The target is a VCBS repeat-containing protein from the Parcubacteria group.

Target sequence: MNNIDIKPESYPNSINLSSNGVVPVAIFGSNTFDVHQINLSSVTFAHAPIKARGRDRLMTSYEDVNGDGFTDVVIHVITETLQLTPTNTKAELNGFLLDGREIKGSDSVKIVS

Starting minibinder: NAPEKHLEEIKKYPGEDAKKEVEKALKNLLGPNYGDTESFRKMSDEDYIEFDKLLRKALREAKKELQ

This is the structural model for those sequences.
Amino acid sequence: MNNIDIKPESYPNSINLSSNGVVPVAIFGSNTFDVHQINLSSVTFAHAPIKARGRDRLMTSYEDVNGDGFTDVVIHVITETLQLTPTNTKAELNGFLLDGREIKGSDSVKIVS
Amino acid sequence: NAPEKHLEEIKKYPGEDAKKEVEKALKNLLGPNYGDTESFRKMSDEDYIEFDKLLRKALREAKKELQ
Repeated sequence: MNNIDIKPESYPNSINLSSNGVVPVAIFGSNTFDVHQINLSSVTFAHAPIKARGRDRLMTSYEDVNGDGFTDVVIHVITETLQLTPTNTKAELNGFLLDGREIKGSDSVKIVS
Repeated sequence: NAPEKHLEEIKKYPGEDAKKEVEKALKNLLGPNYGDTESFRKMSDEDYIEFDKLLRKALREAKKELQ
């Protein structure tokens, strides 16, 4: 189980499924988990892929989100592509490392549609 | 309030109204329509990522001062 944070610094993690924006999700690194090893093309959040930037890039940033000194990655997903319903109270991130190991995380959501 | 004290760290945005734009962006960050304002929609993805990083950093630092 990997640590993630939907809409970092926000609580509750409110999402309007009809919005024309994006949802940021942090995937936290640690002394035992290097976020650069994530195969970003394999990552989904609520069954939606990371938003593309042009032809070869994904809308991501590497940064220290929680101030713990380890690099994290913030992914962005187009809100309209999320496969969630108003009754969902959690959303899941799934993916693989470059070496094929599975990553999986979840966090709470508040759907307001 | 204390979260607003750290908005000045976001110096990339010009003018006296920069604080006001940052405050609107923070409310958007915390709200259900994140990234769905005219200002954010007009940013390039790269500019949006950088602005968002600065906003989150400012909010995190403001929260620390409240504790």

All structures and binding effects described here are computed, not measured.

What happens with aspartate in place of the binder's Asn33, phenylalanine in place of Tyr34 and arginine in place of Lys53?

Result: The mutant is predicted to bind more weakly, with no reliable pose. Originally, loop residue Asn33 hydrogen-bonds to target Asn16, Tyr34 grazes the target, and Lys53 on helix 4 rests against target Glu63.

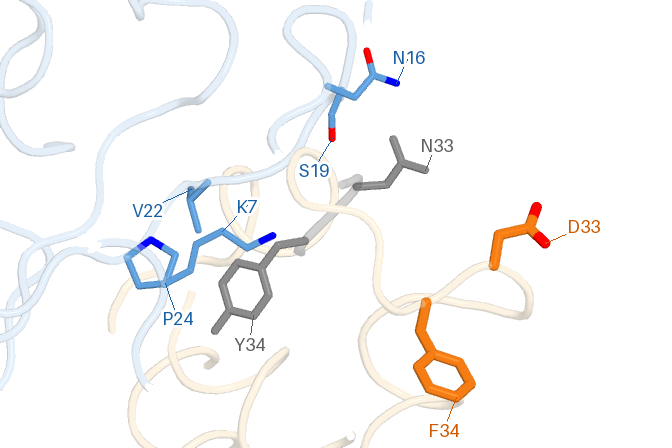
Mutations at 33 and 34 near target Asn16 and Val22, with old side chains gray, new ones orange and target residues blue. In every panel, a dashed line is a polar contact in that particular model; a bond that most other predictions lack is treated as absent in the text.

What about serine in place of Tyr34 and glutamine in place of Asp36?

Result: The pair is computed to be unfavorable, and its placement is uncertain. The lost carboxylate may matter, since Asp36 lies against target Ser19 and hydrogen-bonds to the target's Asn20 backbone.

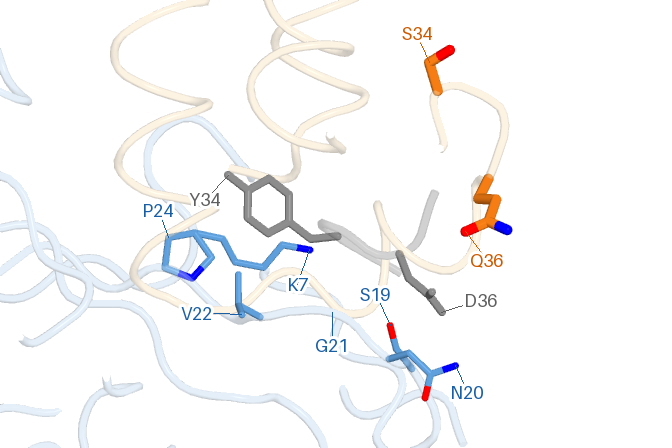
Ser34 and Gln36 near target Ser19, Asn20 and Val22.

How does helix 4 take leucine in place of Glu46, glutamine in place of Arg56 and tyrosine in place of Arg60?

Result: A weaker binder is expected, with no dependable pose. The original residues form salt bridges with target Arg53, Glu63 and Glu9, respectively, which neutral replacements cannot do.

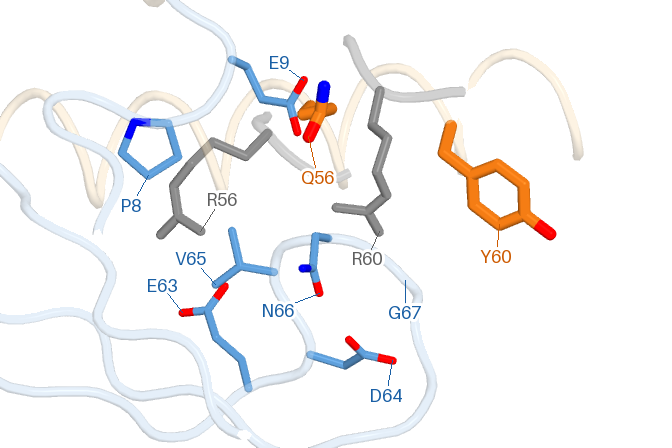
Gln56 and Tyr60 near target Glu9 and Glu63.

What follows from serine in place of Pro32, asparagine in place of Asp45 and lysine in place of Tyr48?

Result: Predicted binding weakens, and the pose is unresolved. Pro32 sits against target Ser14 to Asn16, Asp45 pairs with target Lys51, and Tyr48 covers target Val22 and Met59. Lysine probably suits that nonpolar patch poorly.

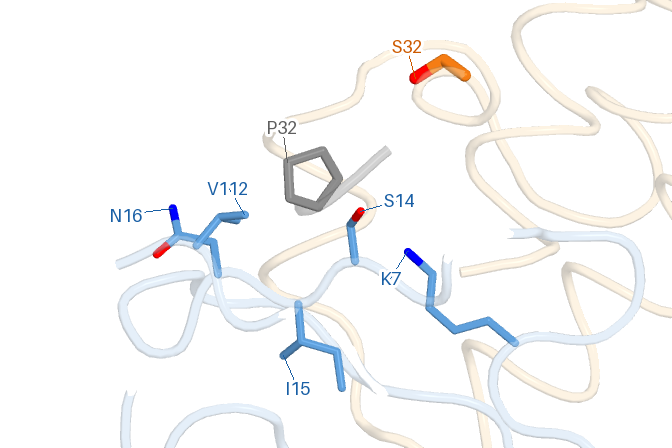
Serine in place of Pro32, near target Ser14 and Asn16.

How does the loop respond to tryptophan in place of Pro32, leucine in place of Tyr34 and serine in place of Gly35?

Result: These mutations are computed to be unfavorable, leaving no trustworthy pose. Gly35 only brushes target Gly21, but replacing both proline and glycine may reshape the loop.

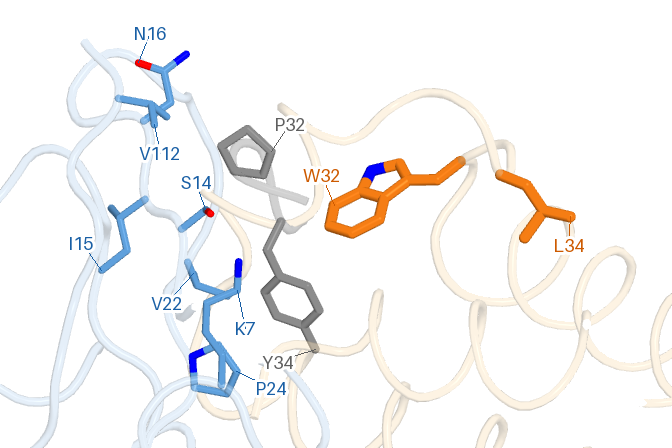
Trp32 and Leu34 near target Asn16 and Val22.

What about glycine in place of Tyr34 and leucine in place of Lys63?

Result: The mutant is expected to be a weaker binder, without a clear pose. Lys63 engages both the carboxylate and backbone of target Glu9, polar contacts that a leucine side chain cannot supply.

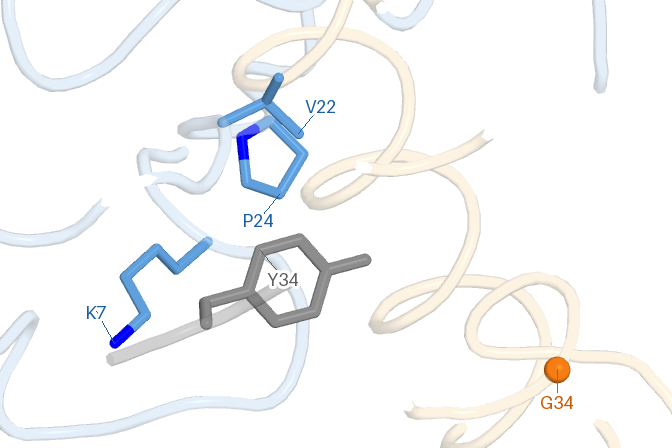
Glycine in place of Tyr34, near target Lys7, Val22 and Pro24.

What comes of glycine in place of Pro32, histidine in place of Glu46 and glutamate in place of Arg60?

Result: Weaker binding is predicted, again with an uncertain pose. Glu60 would face target Glu9 with a like charge, while His46 lacks the negative charge that attracts target Arg53.

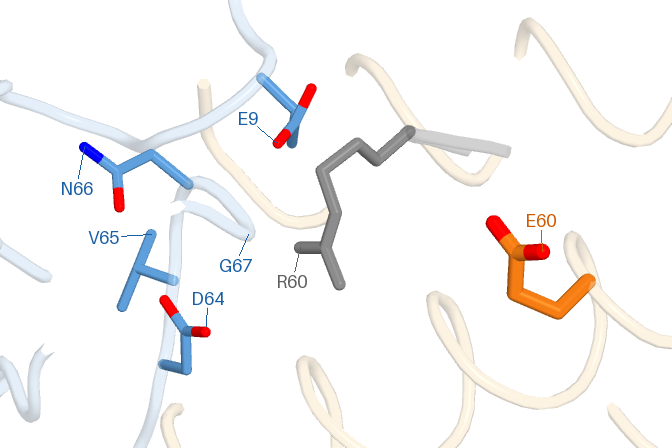
Glutamate in place of Arg60, near target Glu9 and Val65.

What happens with glutamate in place of both Leu30 and Asp52?

Result: This mutant is predicted to bind much more tightly and becomes the working design. On helix 4, Asp52 hardly reaches target His76, whereas the longer Glu52 rests against it and forms a hydrogen bond. In the loop, Glu30 gives up leucine's packing on target Ser10, and Tyr34 settles against target Lys7. The extra reach at 52 is a plausible cause, though neither mutation is tested alone.

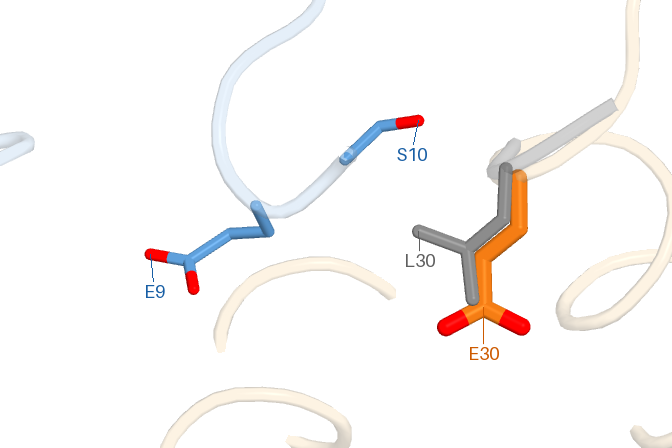
Glutamate in place of Leu30, near target Glu9 and Ser10.

How does this design take phenylalanine in place of Tyr34, lysine in place of Asp36 and aspartate in place of Glu46?

Result: A much weaker binder is expected. Phe34 loses tyrosine's packing on target Lys7 and Pro24 and its backbone bond to target Val22, while Lys36 leaves target Ser19 and Asn20. Asp46 keeps the salt bridges to target Arg53 and Arg57, so the loop is the likelier problem.

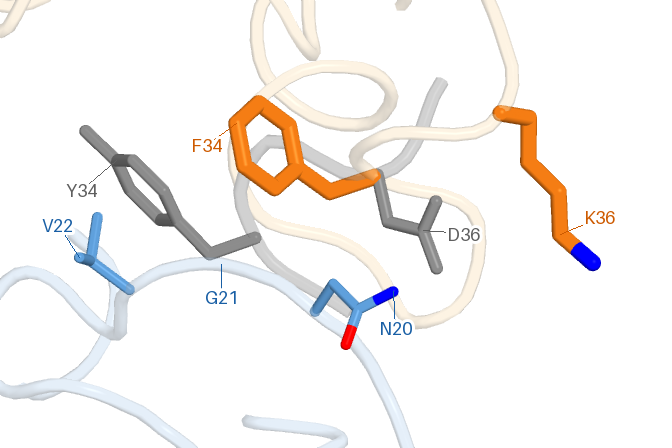
Phe34 and Lys36 near target Asn20, Gly21 and Val22.

What about isoleucine in place of Asp45, asparagine in place of Glu52 and glutamate in place of Arg56?

Result: The set is computed to be strongly unfavorable, with no credible pose. Ile45 cannot form a salt bridge with target Lys51, Asn52 may fall short of target His76, and Glu56 probably repels target Glu63.

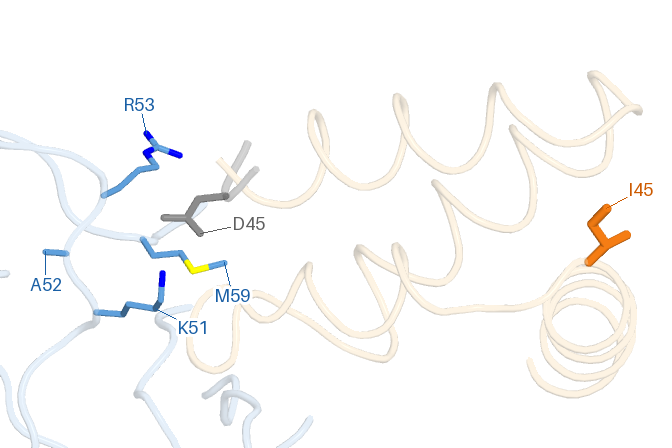
Isoleucine in place of Asp45, near target Lys51, Arg53 and Met59.

What follows from isoleucine in place of Gly31, glutamate in place of Asn33 and glutamine in place of Asp36?

Result: The mutant is predicted to bind more weakly. Ile31 adds packing on target Lys7 and Ser10, and Glu33 hydrogen-bonds to target Asn16 and Ser19. However, Gln36 makes no lasting contact, and Pro32 loses its hold on target Ser14 to Asn16.

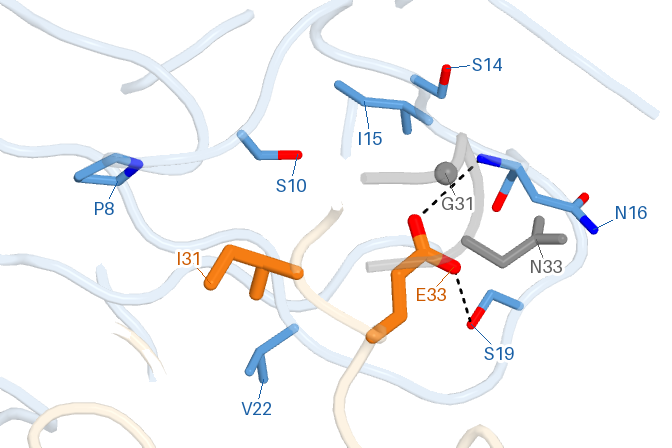
Ile31 and Glu33 near target Ser10, Asn16 and Ser19.

What happens with serine in place of Asn33, glutamine in place of Tyr48 and phenylalanine in place of Arg60?

Result: Predicted binding is far weaker. Ser33 preserves the hydrogen bond to target Asn16, but Gln48 no longer covers target Val22, and Phe60 forfeits the salt bridge to target Glu9.

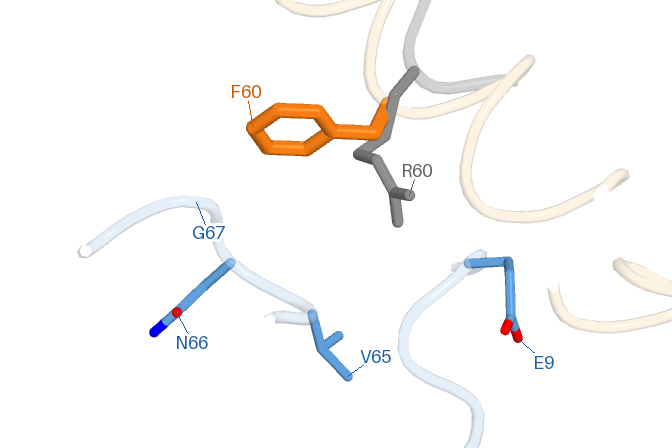
Phenylalanine in place of Arg60, near target Glu9 and Val65.

How does helix 4 respond to aspartate in place of Tyr48, valine in place of Ile49 and glutamine in place of Glu52?

Result: This is expected to be a much weaker binder, and its pose is unreliable. Tyr48 and Ile49 both lean on target Met59, so smaller side chains, one of them charged, probably cover it poorly. Gln52 also removes the charge beside target His76.

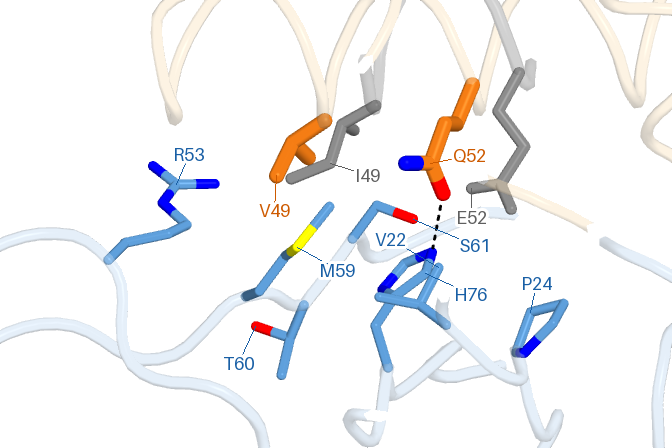
Val49 and Gln52 near target Met59 and His76.

What about glutamate in place of Leu29 and glycine in place of Leu59?

Result: The pair is computed to be highly unfavorable. Neither new residue holds a contact, and Leu59's packing on target Glu9 disappears. The loop rearranges, with Pro32 leaving target Ser14 and Ile15. Glycine may also destabilize helix 4.

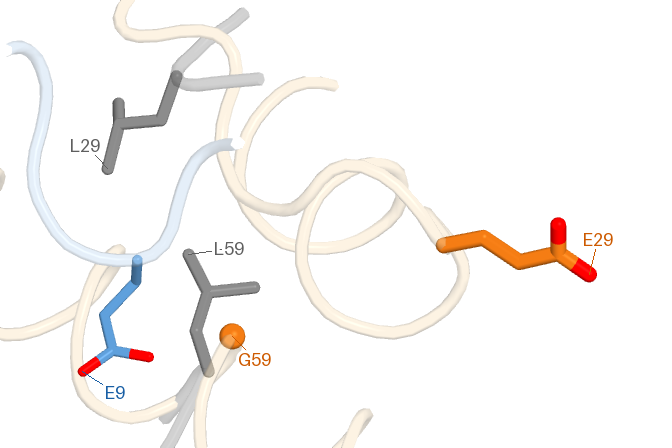
Glu29 and Gly59, with target Glu9.

What comes of isoleucine in place of Gly31 and aspartate in place of Asn33?

Result: Predicted binding is essentially unchanged, and the working design stays. Ile31 keeps glycine's backbone bond to target Lys7, adds one to target Ser10 and nestles against both. Asp33 hydrogen-bonds to target Ser19 instead of Asn16. Pro32's lost contacts with target Ser14 to Asn16 may offset the gains.

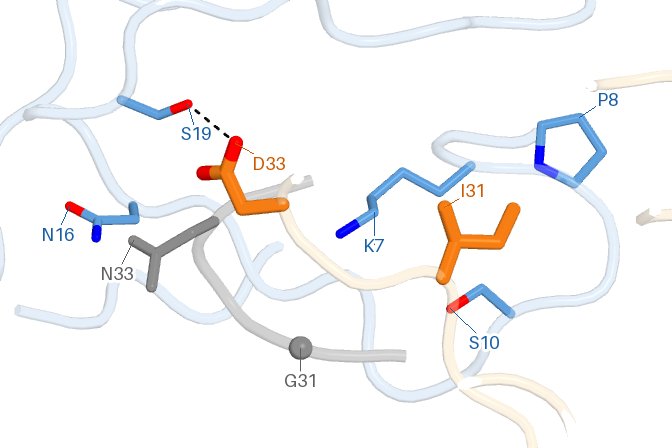
Ile31 and Asp33 near target Lys7, Ser10 and Ser19.

What happens with isoleucine in place of both Lys5 and Gly31?

Result: Weaker binding is predicted. The pose shifts, Ile31 finds no stable partner, and Pro32 lets go of target Ser14 to Asn16. Position 5, on helix 1, has no lasting target contact either way, so any effect there is probably indirect.

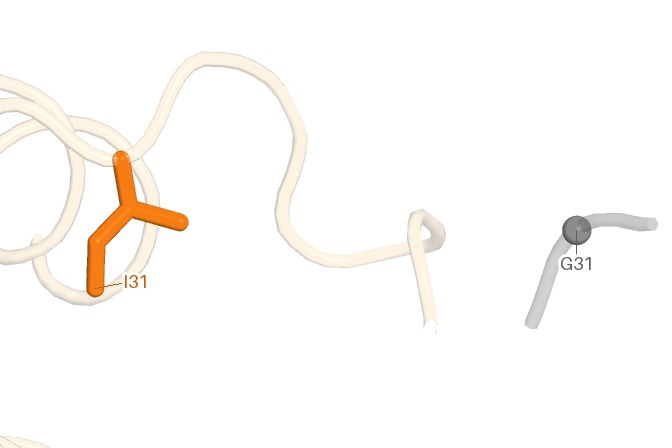
Isoleucine in place of Gly31, with no target residue close enough to draw.

What about aspartate in place of Asn33 and glycine in place of Asp36?

Result: The mutant is expected to be a far weaker binder. Asp33 still hydrogen-bonds to target Asn16, but Gly36 only skims target Ser19 and Asn20, losing the bond to the latter's backbone. Since Asp33 is tolerated alongside Ile31, Gly36 is the likelier cause.

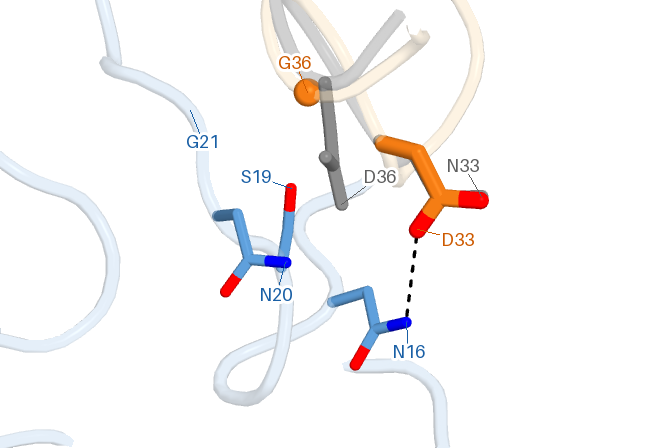
Asp33 and Gly36 near target Asn16, Ser19 and Asn20.

What follows from isoleucine in place of Gly31, aspartate in place of Asn33 and valine in place of Ala62?

Result: This mutant is predicted to bind more tightly and becomes the working design. Ile31 again grips target Lys7 and Ser10, while Asp33 and Pro32 loosen their contacts. Leu29 gains a backbone bond to target Tyr11, and Glu30 meets target Pro12 and hydrogen-bonds to target Ser14. The same mutant without Val62 shows no predicted gain, so valine appears to make the difference. It has no lasting target contact, and the contacts do not reveal how it acts.

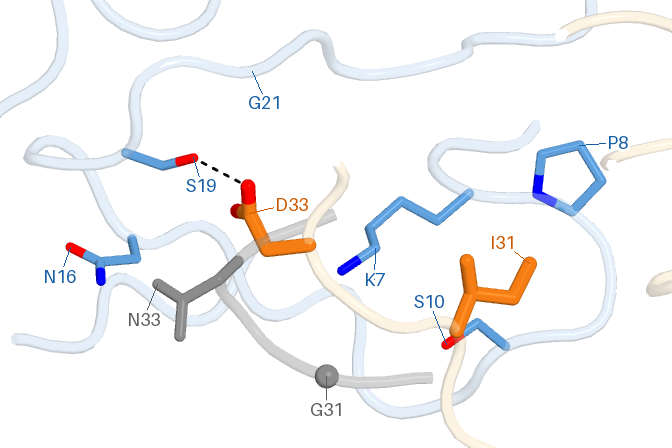
Ile31 and Asp33 near target Lys7, Ser10 and Asn16.

What happens with leucine in place of both Glu30 and Ile31, and methionine in place of Arg56?

Result: The combination is computed to be strongly unfavorable. Leu30 loses the contacts with target Pro12 and Ser14, Leu31 merely brushes target Lys7, and Leu29's bond to target Tyr11 disappears. Met56 still lies against target Pro8 and Glu9 but cannot form the salt bridge with target Glu63.

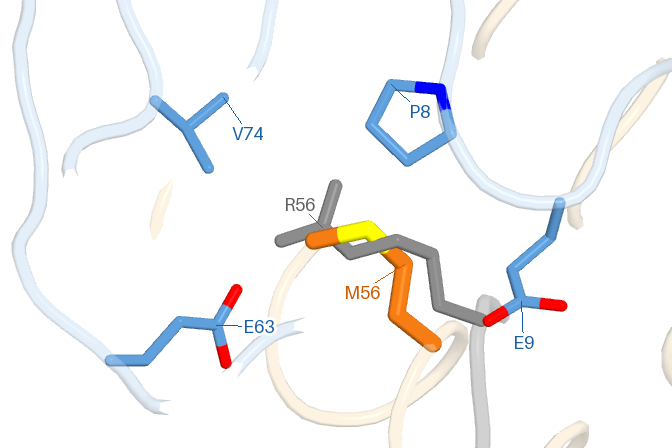
Methionine in place of Arg56, near target Pro8, Glu9 and Glu63.

The best design overall carries Glu30, Ile31, Asp33, Glu52 and Val62. It has a confidently modelled interface and is predicted to bind much more tightly than the start.

Final sequence: NAPEKHLEEIKKYPGEDAKKEVEKALKNLEIPDYGDTESFRKMSDEDYIEFEKLLRKALREVKKELQ

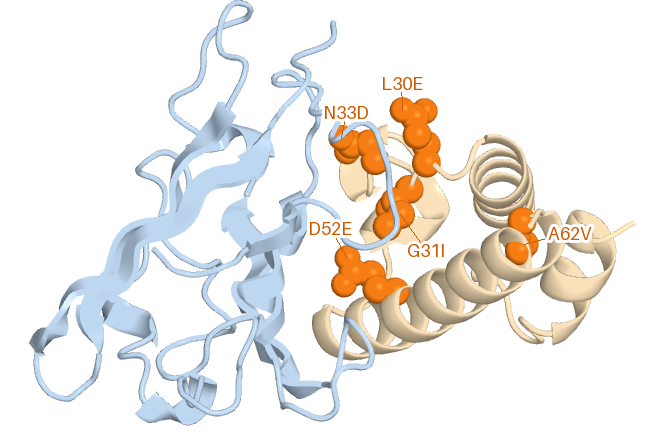
The final complex, with the target pale blue, the binder pale orange and mutated side chains as orange spheres.

For this target, the predictions favor complementary charges along binder helix 4: acidic residues at 45 and 46 for target Lys51 and Arg53, arginine at 56 for target Glu63, and basic residues at 60 and 63 for target Glu9. They also favor glutamate at 52 to reach target His76, isoleucine at 49 against target Met59, leucine at 59 against target Glu9, and valine at 62.

In the binder's loop, they favor backbone hydrogen bonds from 29 and 31 to target Tyr11, Lys7 and Ser10, glutamate at 30 for target Ser14, isoleucine at 31 for packing, and tyrosine at 34 over target Gly21 and Val22. Although most of the evidence comes from combined mutations, it argues against neutralizing or reversing the helix's paired charges, replacing Asp36, or putting polar or charged side chains in place of Tyr48.